Researcher: The target is a Clostridium peptide maturation system acyl carrier-related protein: MIEIKEILKEIFKNRFQIDFDKMNEIAMNKQLLGLEIGMSPNDLVYLLFDIEKEFKINVPKEEIAKGNFCTFNNIFKIISNEI

The starting minibinder is: SLSREERLKLYEEYLKESRKEAREYAREKKAGDMSDEEAAKKLDNLLNLFVKQFIDAMDPESREIAVEALKKQAEEMGPDGGDFKALIEKIVSR

Predicted starting complex, target first:
Amino acid sequence: MIEIKEILKEIFKNRFQIDFDKMNEIAMNKQLLGLEIGMSPNDLVYLLFDIEKEFKINVPKEEIAKGNFCTFNNIFKIISNEI
Amino acid sequence: SLSREERLKLYEEYLKESRKEAREYAREKKAGDMSDEEAAKKLDNLLNLFVKQFIDAMDPESREIAVEALKKQAEEMGPDGGDFKALIEKIVSR
């Protein structure tokens, strides 16, 4: 069984060159748009499409409007709830 | 460090380039039966939500400058920027 978290890590590494395996666990709770991770709003659009395609899900617009598409761990929770 | 005016100009340029990039992406990834205009609007709406998220996370000084840049962009877009203007109004009211 392929773990959701490992697939999500590969998306970040391959598209955005962000390797969470080389970071501490605290980094997974950091704001993706924050200076430490440094993703842009455009990057989050691309990430959303990659996630929906890879996991064959639709991320609820309510989650995005609330700002919950914001950290690695929050996104992992969103994916887990939609599978 | 950059002056306030230089920061405002940088945000204006950033916002223009980001929307252009998102619209090009939408054209490449749209479903075959979706028009270019429909795809661009969907991507604009998503980009607007993440731009709001980005601005909401800024310190107060940076947020003020970014909001000013958004207002200038909305003025340049005119009435055709309806959803974008609604987003700016929500940001300003905070």
């Amino acid at each position: 069984m392929i773990e959701i978290k490992e697939i999500l890590k590969e998306i970040f590494k391959n598209r955005f060159q962000i390797d969470f395996d080389k970071m501490n666990e605290i980094a997974m709770n950091k704001q993706l748009l924050g200076l430490e991770i440094g993703m842009s709003p455009n990057d989050l659009v691309y990430l959303l499409f990659d996630i929906e395609k890879e996991f064959k899900i639709n991320v609820p617009k309510e989650e995005i409007a609330k700002g919950n598409f914001c950290t690695f761990n929050n996104i992992f929770k969103i994916i887990s709830n939609e599978i | 460090s950059l002056s306030r005016e230089e920061r405002l100009k940088l945000y204006e340029e950033y916002l223009k380039e980001s929307r252009k990039e998102a619209r090009e992406y939408a054209r490449e990834k749209k479903a075959g039966d979706m028009s270019d205009e429909e795809a661009a609007k969907k991507l604009d709406n998503l980009l607007n939500l993440f731009v709001k998220q980005f601005i909401d996370a800024m310190d107060p000084e940076s947020r003020e400058i970014a909001v000013e840049a958004l207002k200038k962009q909305a003025e340049e877009m005119g009435p055709d920027g309806g959803d974008f203007k609604a987003l700016i109004e929500k940001i300003v009211s905070r």

What does the site look like?

Modeller: All structures and binding outcomes here are computed, not measured. The target offers a nonpolar patch of Leu33, Pro41, Leu44, Val45, Leu48, Phe49, Ile64 and Phe69, alongside the more polar Asn42, Tyr46, Asp50 and Glu52. The binder lays helix 2 over the patch, while helix 1 meets target Asn42, Tyr46 and Phe49. Each candidate is built on and compared with the reference, the best design so far.

Researcher: Binder Phe50, in helix 2, rests against target Pro41, Leu44, Val45, Ile64 and Phe69. Is Phe50Gln favourable or unfavourable?

Modeller: Strongly unfavourable for predicted binding. The candidate cannot be placed reliably on the target. A polar amide probably makes a poor substitute for a ring in such a greasy pocket.

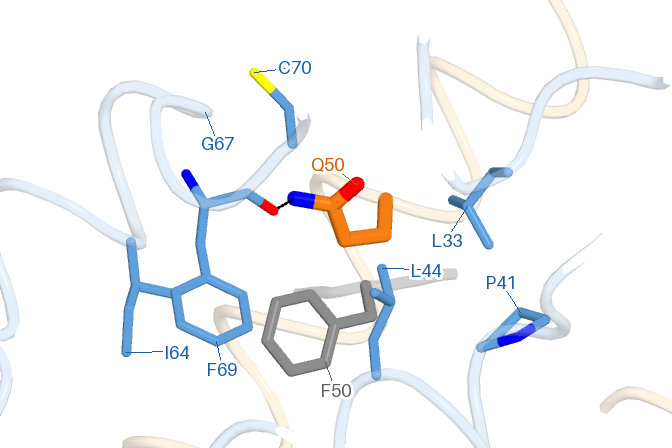
Phe50Gln, with the old side chain gray, the new one orange and target residues blue, including Pro41, Leu44, Ile64 and Phe69. Each close-up shows one of several predicted models, with close polar atoms joined by dashes; the text counts only contacts that most of the models share.

Researcher: Binder Leu46, in helix 2, touches target Leu48. Does Leu46Val compromise binding?

Modeller: No, it is predicted to roughly match the reference, which keeps leucine. Valine still reaches target Leu48, so a shorter nonpolar group seems sufficient.

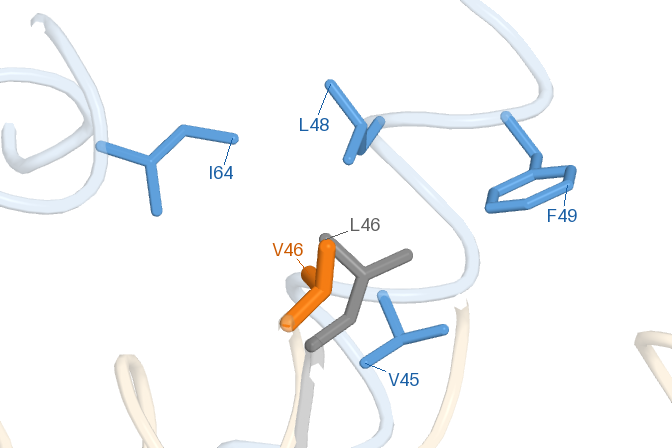
Leu46Val beside target Val45, Leu48, Phe49 and Ile64.

Researcher: Next along, binder Leu47 contacts target Pro41, Asn42 and Val45. What is your verdict on Leu47Lys?

Modeller: Unfavourable; predicted binding goes down. No dependable arrangement emerges, perhaps because lysine brings a charge against a largely nonpolar surface.

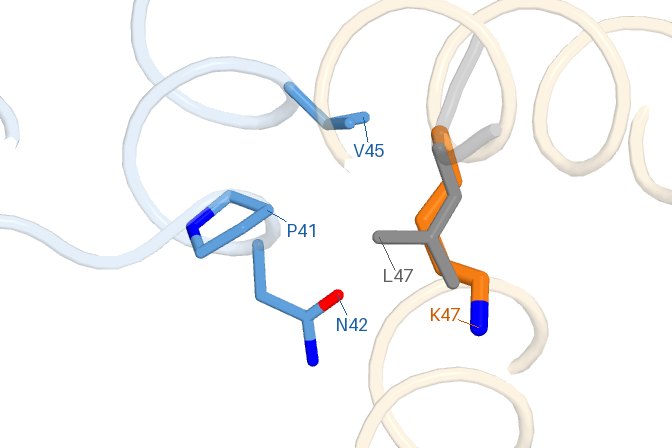
Leu47Lys with target Pro41, Asn42 and Val45.

Researcher: In helix 2, binder Leu43 covers target Val45 and Phe49, while binder Phe50 occupies its pocket. Does Leu43Glu + Phe50Asp make the binder stick better?

Modeller: No, modelled binding is far worse, and the docking is uncertain. Burying carboxylates is likely costly, though the effects of the two changes cannot be separated.

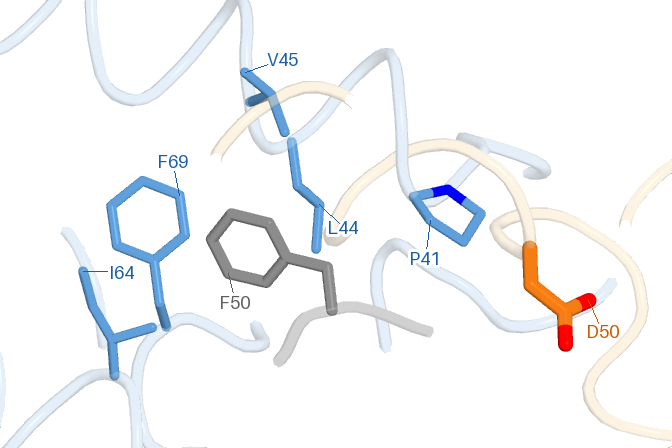
Phe50Asp, with the candidate laid onto the reference's pose, among target Pro41, Leu44, Val45, Ile64 and Phe69.

Researcher: Binder Tyr25, in helix 1, lies against target Tyr46 and Phe49. Does Tyr25Lys do anything to binding?

Modeller: Yes, it is predicted to weaken it. There is no trustworthy complex to inspect, but lysine presumably cannot replace a broad ring against two aromatic neighbours.

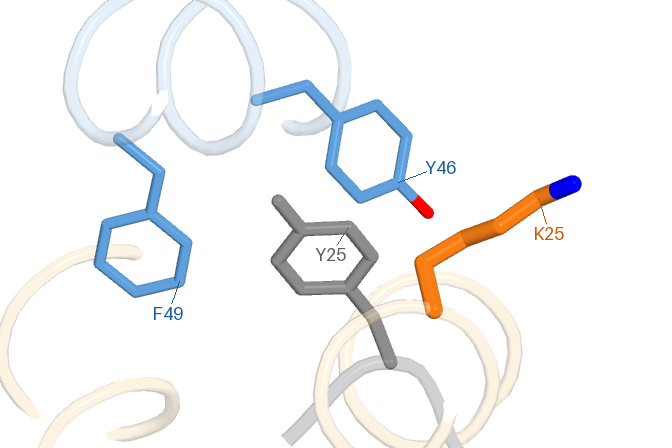
Tyr25Lys near target Tyr46 and Phe49.

Researcher: In helix 2, binder Gln53 touches target Leu33 and Gly67 and hydrogen-bonds to the target's Phe69 backbone. Binder Phe54 meets target Leu33 and Pro41. Is Gln53Asn + Phe54Asn favourable or unfavourable?

Modeller: Very unfavourable in the prediction, with no settled binding mode. The shorter amide at 53 may miss the backbone, and asparagine at 54 gives up nonpolar surface. Either or both could be responsible.

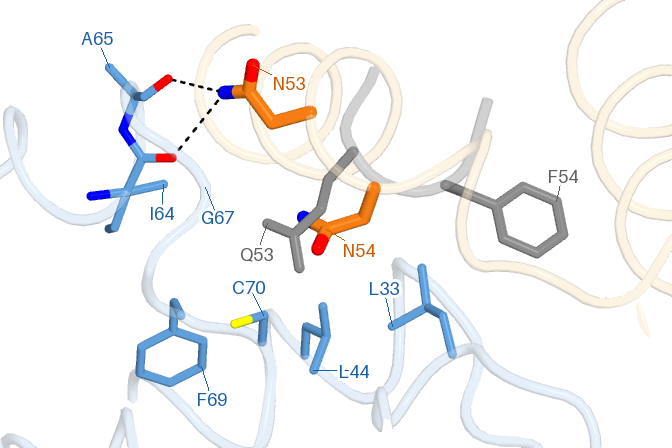
Gln53Asn + Phe54Asn with target residues including Leu33, Gly67 and Phe69.

Researcher: Back at binder Phe50, in the pocket lined by target Leu44, Ile64 and Phe69, does Phe50Leu compromise binding?

Modeller: Yes, predicted binding falls sharply, and the binder's placement is unclear. Being nonpolar is apparently not enough; the pocket may need the ring's size and flatness.

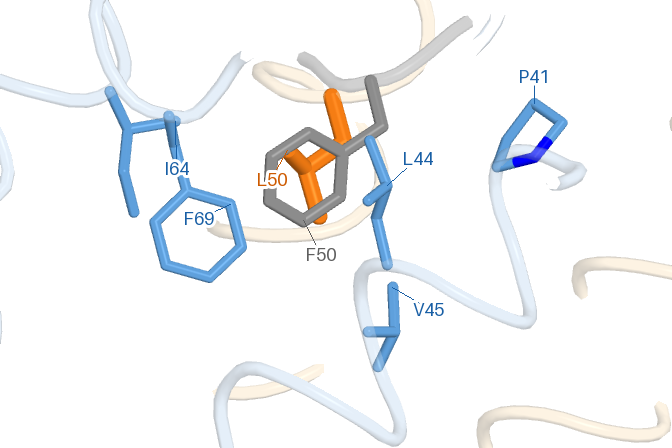
Phe50Leu among target Pro41, Leu44, Val45, Ile64 and Phe69.

Researcher: What verdict would you give Phe50Trp in that same pocket?

Modeller: Unfavourable; computed binding drops, though less than with glutamine or leucine. Its contacts cannot be read with confidence. An aromatic ring may preserve some of the fit, while the larger indole is probably too bulky.

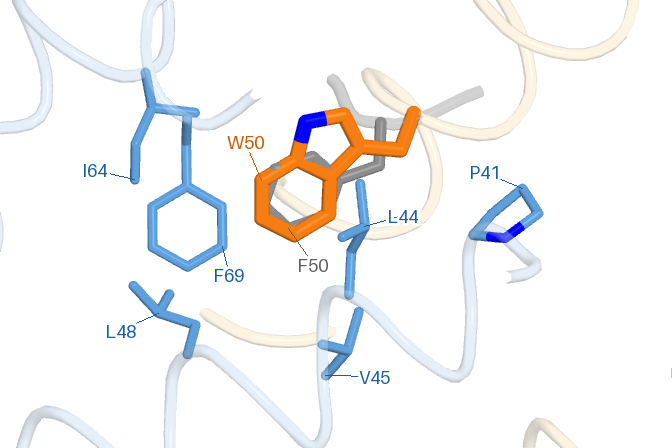
Phe50Trp among target Pro41, Leu44, Val45, Leu48, Ile64 and Phe69.

Researcher: Binder Ile65, in helix 3, has no consistent contact with the target. Does Ile65Thr improve the binder's hold?

Modeller: No, it makes predicted binding worse. Threonine has no stable contact either, and binder Glu21 loses its packing against target Tyr46. An indirect effect through the fold is possible, but the contacts do not establish the cause.

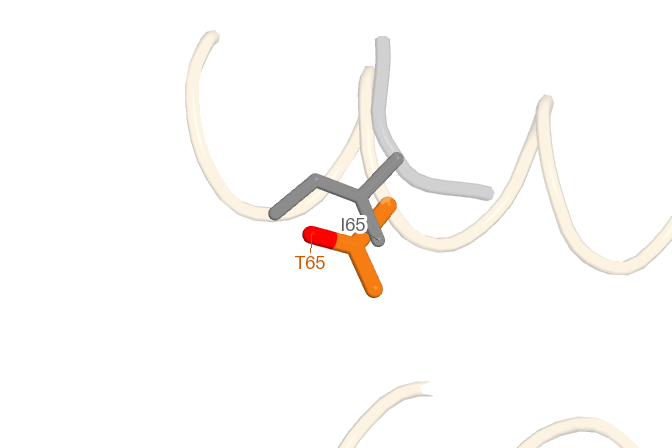
Ile65Thr, with no target residue close enough to draw.

Researcher: Binder Phe54 sits against target Leu33 and Pro41. Does Phe54Met affect binding at all?

Modeller: Yes, it strengthens predicted binding, and this candidate becomes the reference. Methionine keeps target Pro41 but lets go of Leu33. Its flexible nonpolar chain may settle more easily, although the contacts alone do not explain the gain.

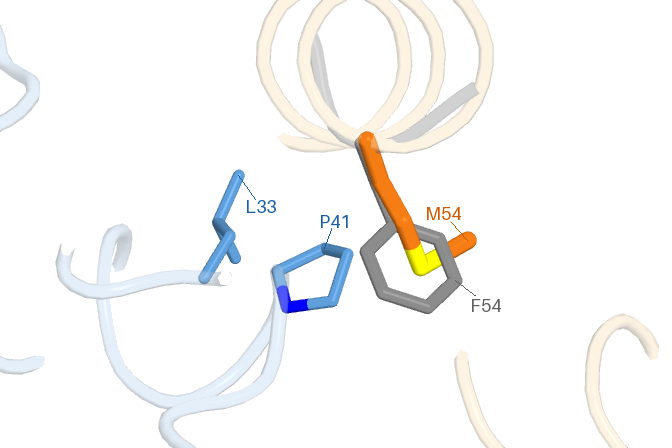
Phe54Met beside target Leu33 and Pro41.

Researcher: Binder Gln53 meets target Leu33, Gly67 and the Phe69 backbone. Is Gln53Trp favourable or unfavourable?

Modeller: Strongly unfavourable for modelled binding. Tryptophan contacts target Leu33, Leu44, Gly67 and Phe69, but the backbone hydrogen bond disappears. Binder Tyr25 gains a hydrogen bond to target Asp50 and binder Lys42 a salt bridge to target Glu52, while binder Leu46 leaves target Phe49. The added contacts apparently cannot offset the lost bond and altered packing.

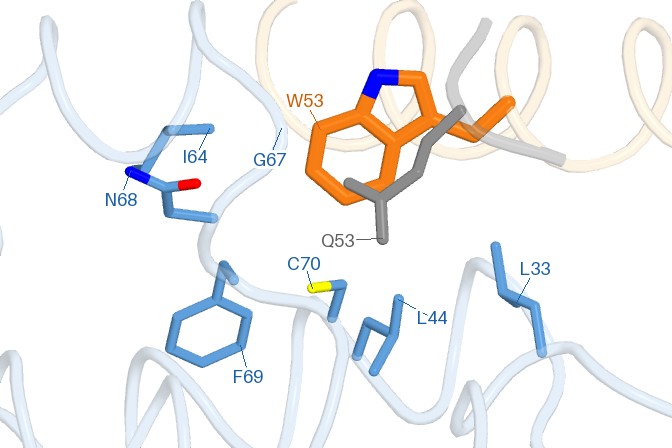
Gln53Trp with target residues including Leu33, Leu44, Gly67 and Phe69.

Researcher: Does Gln53Lys, replacing the same backbone-bonded glutamine, compromise binding?

Modeller: Yes, it is predicted to. Lysine retains only target Leu33, although binder Lys42 again pairs with target Glu52. Like tryptophan, it loses the backbone bond, suggesting that glutamine's amide and reach suit this target loop.

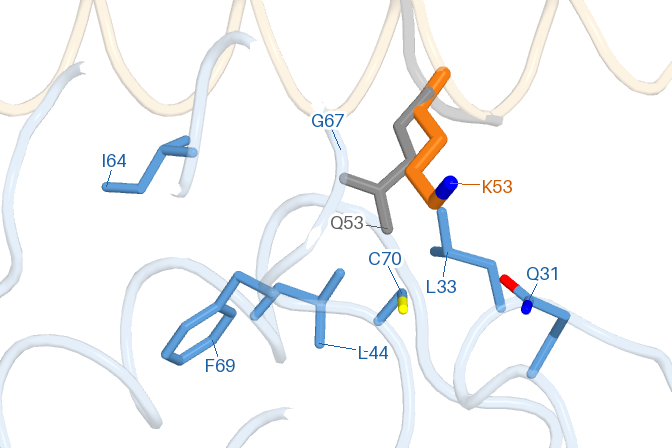
Gln53Lys with target residues including Leu33, Gly67 and Phe69.

Researcher: Binder Glu21, in helix 1, leans on target Tyr46 and hydrogen-bonds to it. Your verdict on Glu21Tyr?

Modeller: Unfavourable; expected binding goes down. The new ring only grazes target Asn42 and Tyr46, so it probably sacrifices a hydrogen bond for little packing in return.

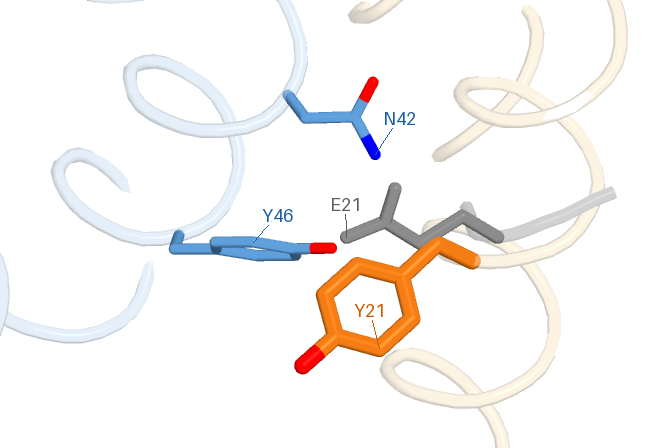
Glu21Tyr near target Asn42 and Tyr46.

Researcher: Binder Leu47 spans target Pro41, Asn42 and Val45. Does Leu47Tyr make the binder stick better?

Modeller: No, predicted binding worsens. Tyrosine holds only target Pro41, and helix 1 changes partners. Binder Tyr14 reaches target Ser40 and Pro41, binder Glu21 trades target Tyr46 for a hydrogen bond to Asn42, and binder Ser18 loses its backbone hydrogen bond with that asparagine. The ring likely fits poorly enough to disturb its neighbours.

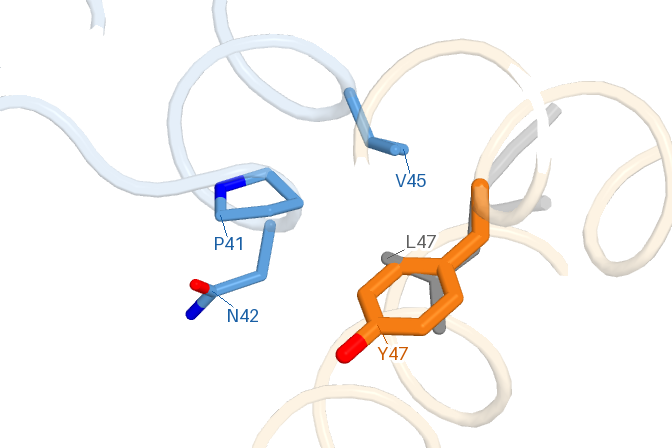
Leu47Tyr with target Pro41, Asn42 and Val45.

Researcher: Binder Leu43 rests on target Val45 and Phe49. Does Leu43Ala do anything to binding?

Modeller: Yes, modelled binding strengthens, and the change joins Phe54Met in the reference. Alanine hardly reaches either residue. However, binder Ala26 now meets target Phe49, binder Tyr25 hydrogen-bonds to target Asp50, and binder Lys42 forms a salt bridge with target Glu52. Packing is lost between binder Glu21 and target Tyr46, and between binder Gln53 and target Gly67. A smaller side chain may let both helices settle around target Phe49.

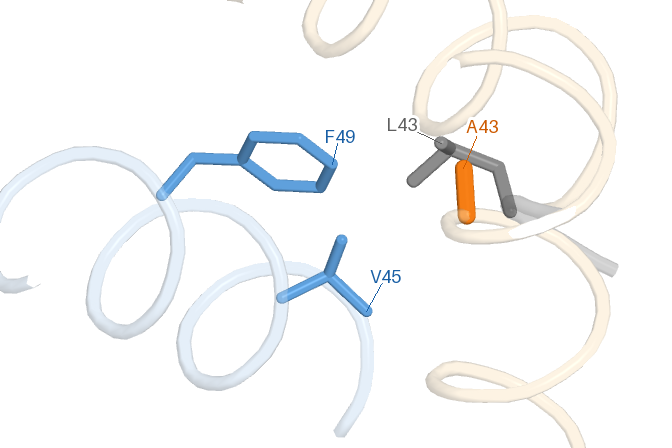
Leu43Ala beside target Val45 and Phe49.

Researcher: Binder Val51, in helix 2, touches target Pro41, while binder Phe84, in helix 4, has no lasting target contact. Is Val51Leu + Phe84Leu favourable or unfavourable?

Modeller: Strongly favourable for predicted binding, so both enter the reference. Binder Leu51 still meets target Pro41, and binder Leu84 remains outside the interface. The first might cover the proline better and the second might adjust the binder's internal packing, but the contacts do not explain so large a gain, and neither change can be credited alone.

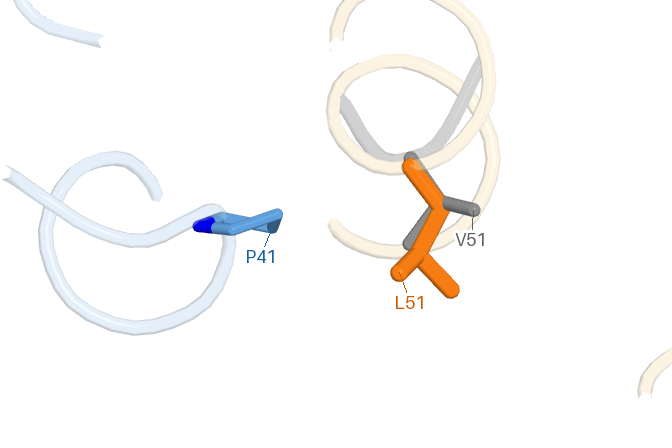
Val51Leu beside target Pro41.

Researcher: Which design is best overall?

Modeller: The one carrying Leu43Ala + Val51Leu + Phe54Met + Phe84Leu. It is predicted to bind far better than the start, with a confidently modelled interface. Its sequence is: SLSREERLKLYEEYLKESRKEAREYAREKKAGDMSDEEAAKKADNLLNLFLKQMIDAMDPESREIAVEALKKQAEEMGPDGGDLKALIEKIVSR

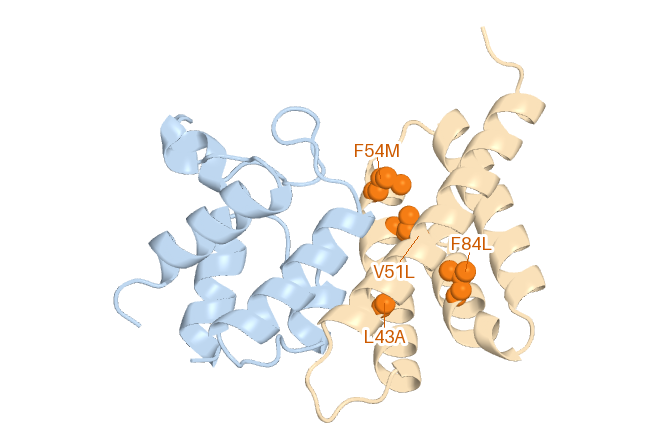
The final complex, with the target pale blue, the binder pale orange and side chains that differ from the start as orange spheres.

Researcher: What does this target want from a binder?

Modeller: The predictions favour a well-fitted nonpolar face on helix 2. Its centre is binder Phe50, in the pocket formed by target Pro41, Leu44, Val45, Ile64 and Phe69, with binder Leu47 alongside. Binder Leu51 and Met54 cover target Pro41, though Leu51 is supported only in combination with binder Leu84. Binder Leu49 meets target Ile64 and Ala65. Binder position 46 accepts leucine or valine, and position 43 does better with alanine than leucine.

Around that face, the favoured design sets binder Tyr25 against target Arg15, Tyr46 and Phe49, with hydrogen bonds to target Arg15 and Asp50. Binder Ser18 bonds to target Asn42, and binder Lys42 pairs with target Glu52. Glutamine is preferred at binder position 53, although in the final complex it retains only its contact with target Leu33.

On the binder, the predictions argue against lysine at 25, 47 or 53, a polar or aliphatic replacement at 50, and threonine at 65. They also disfavour added aromatic bulk at 21, 47, 50 or 53, even where it reaches more of the target.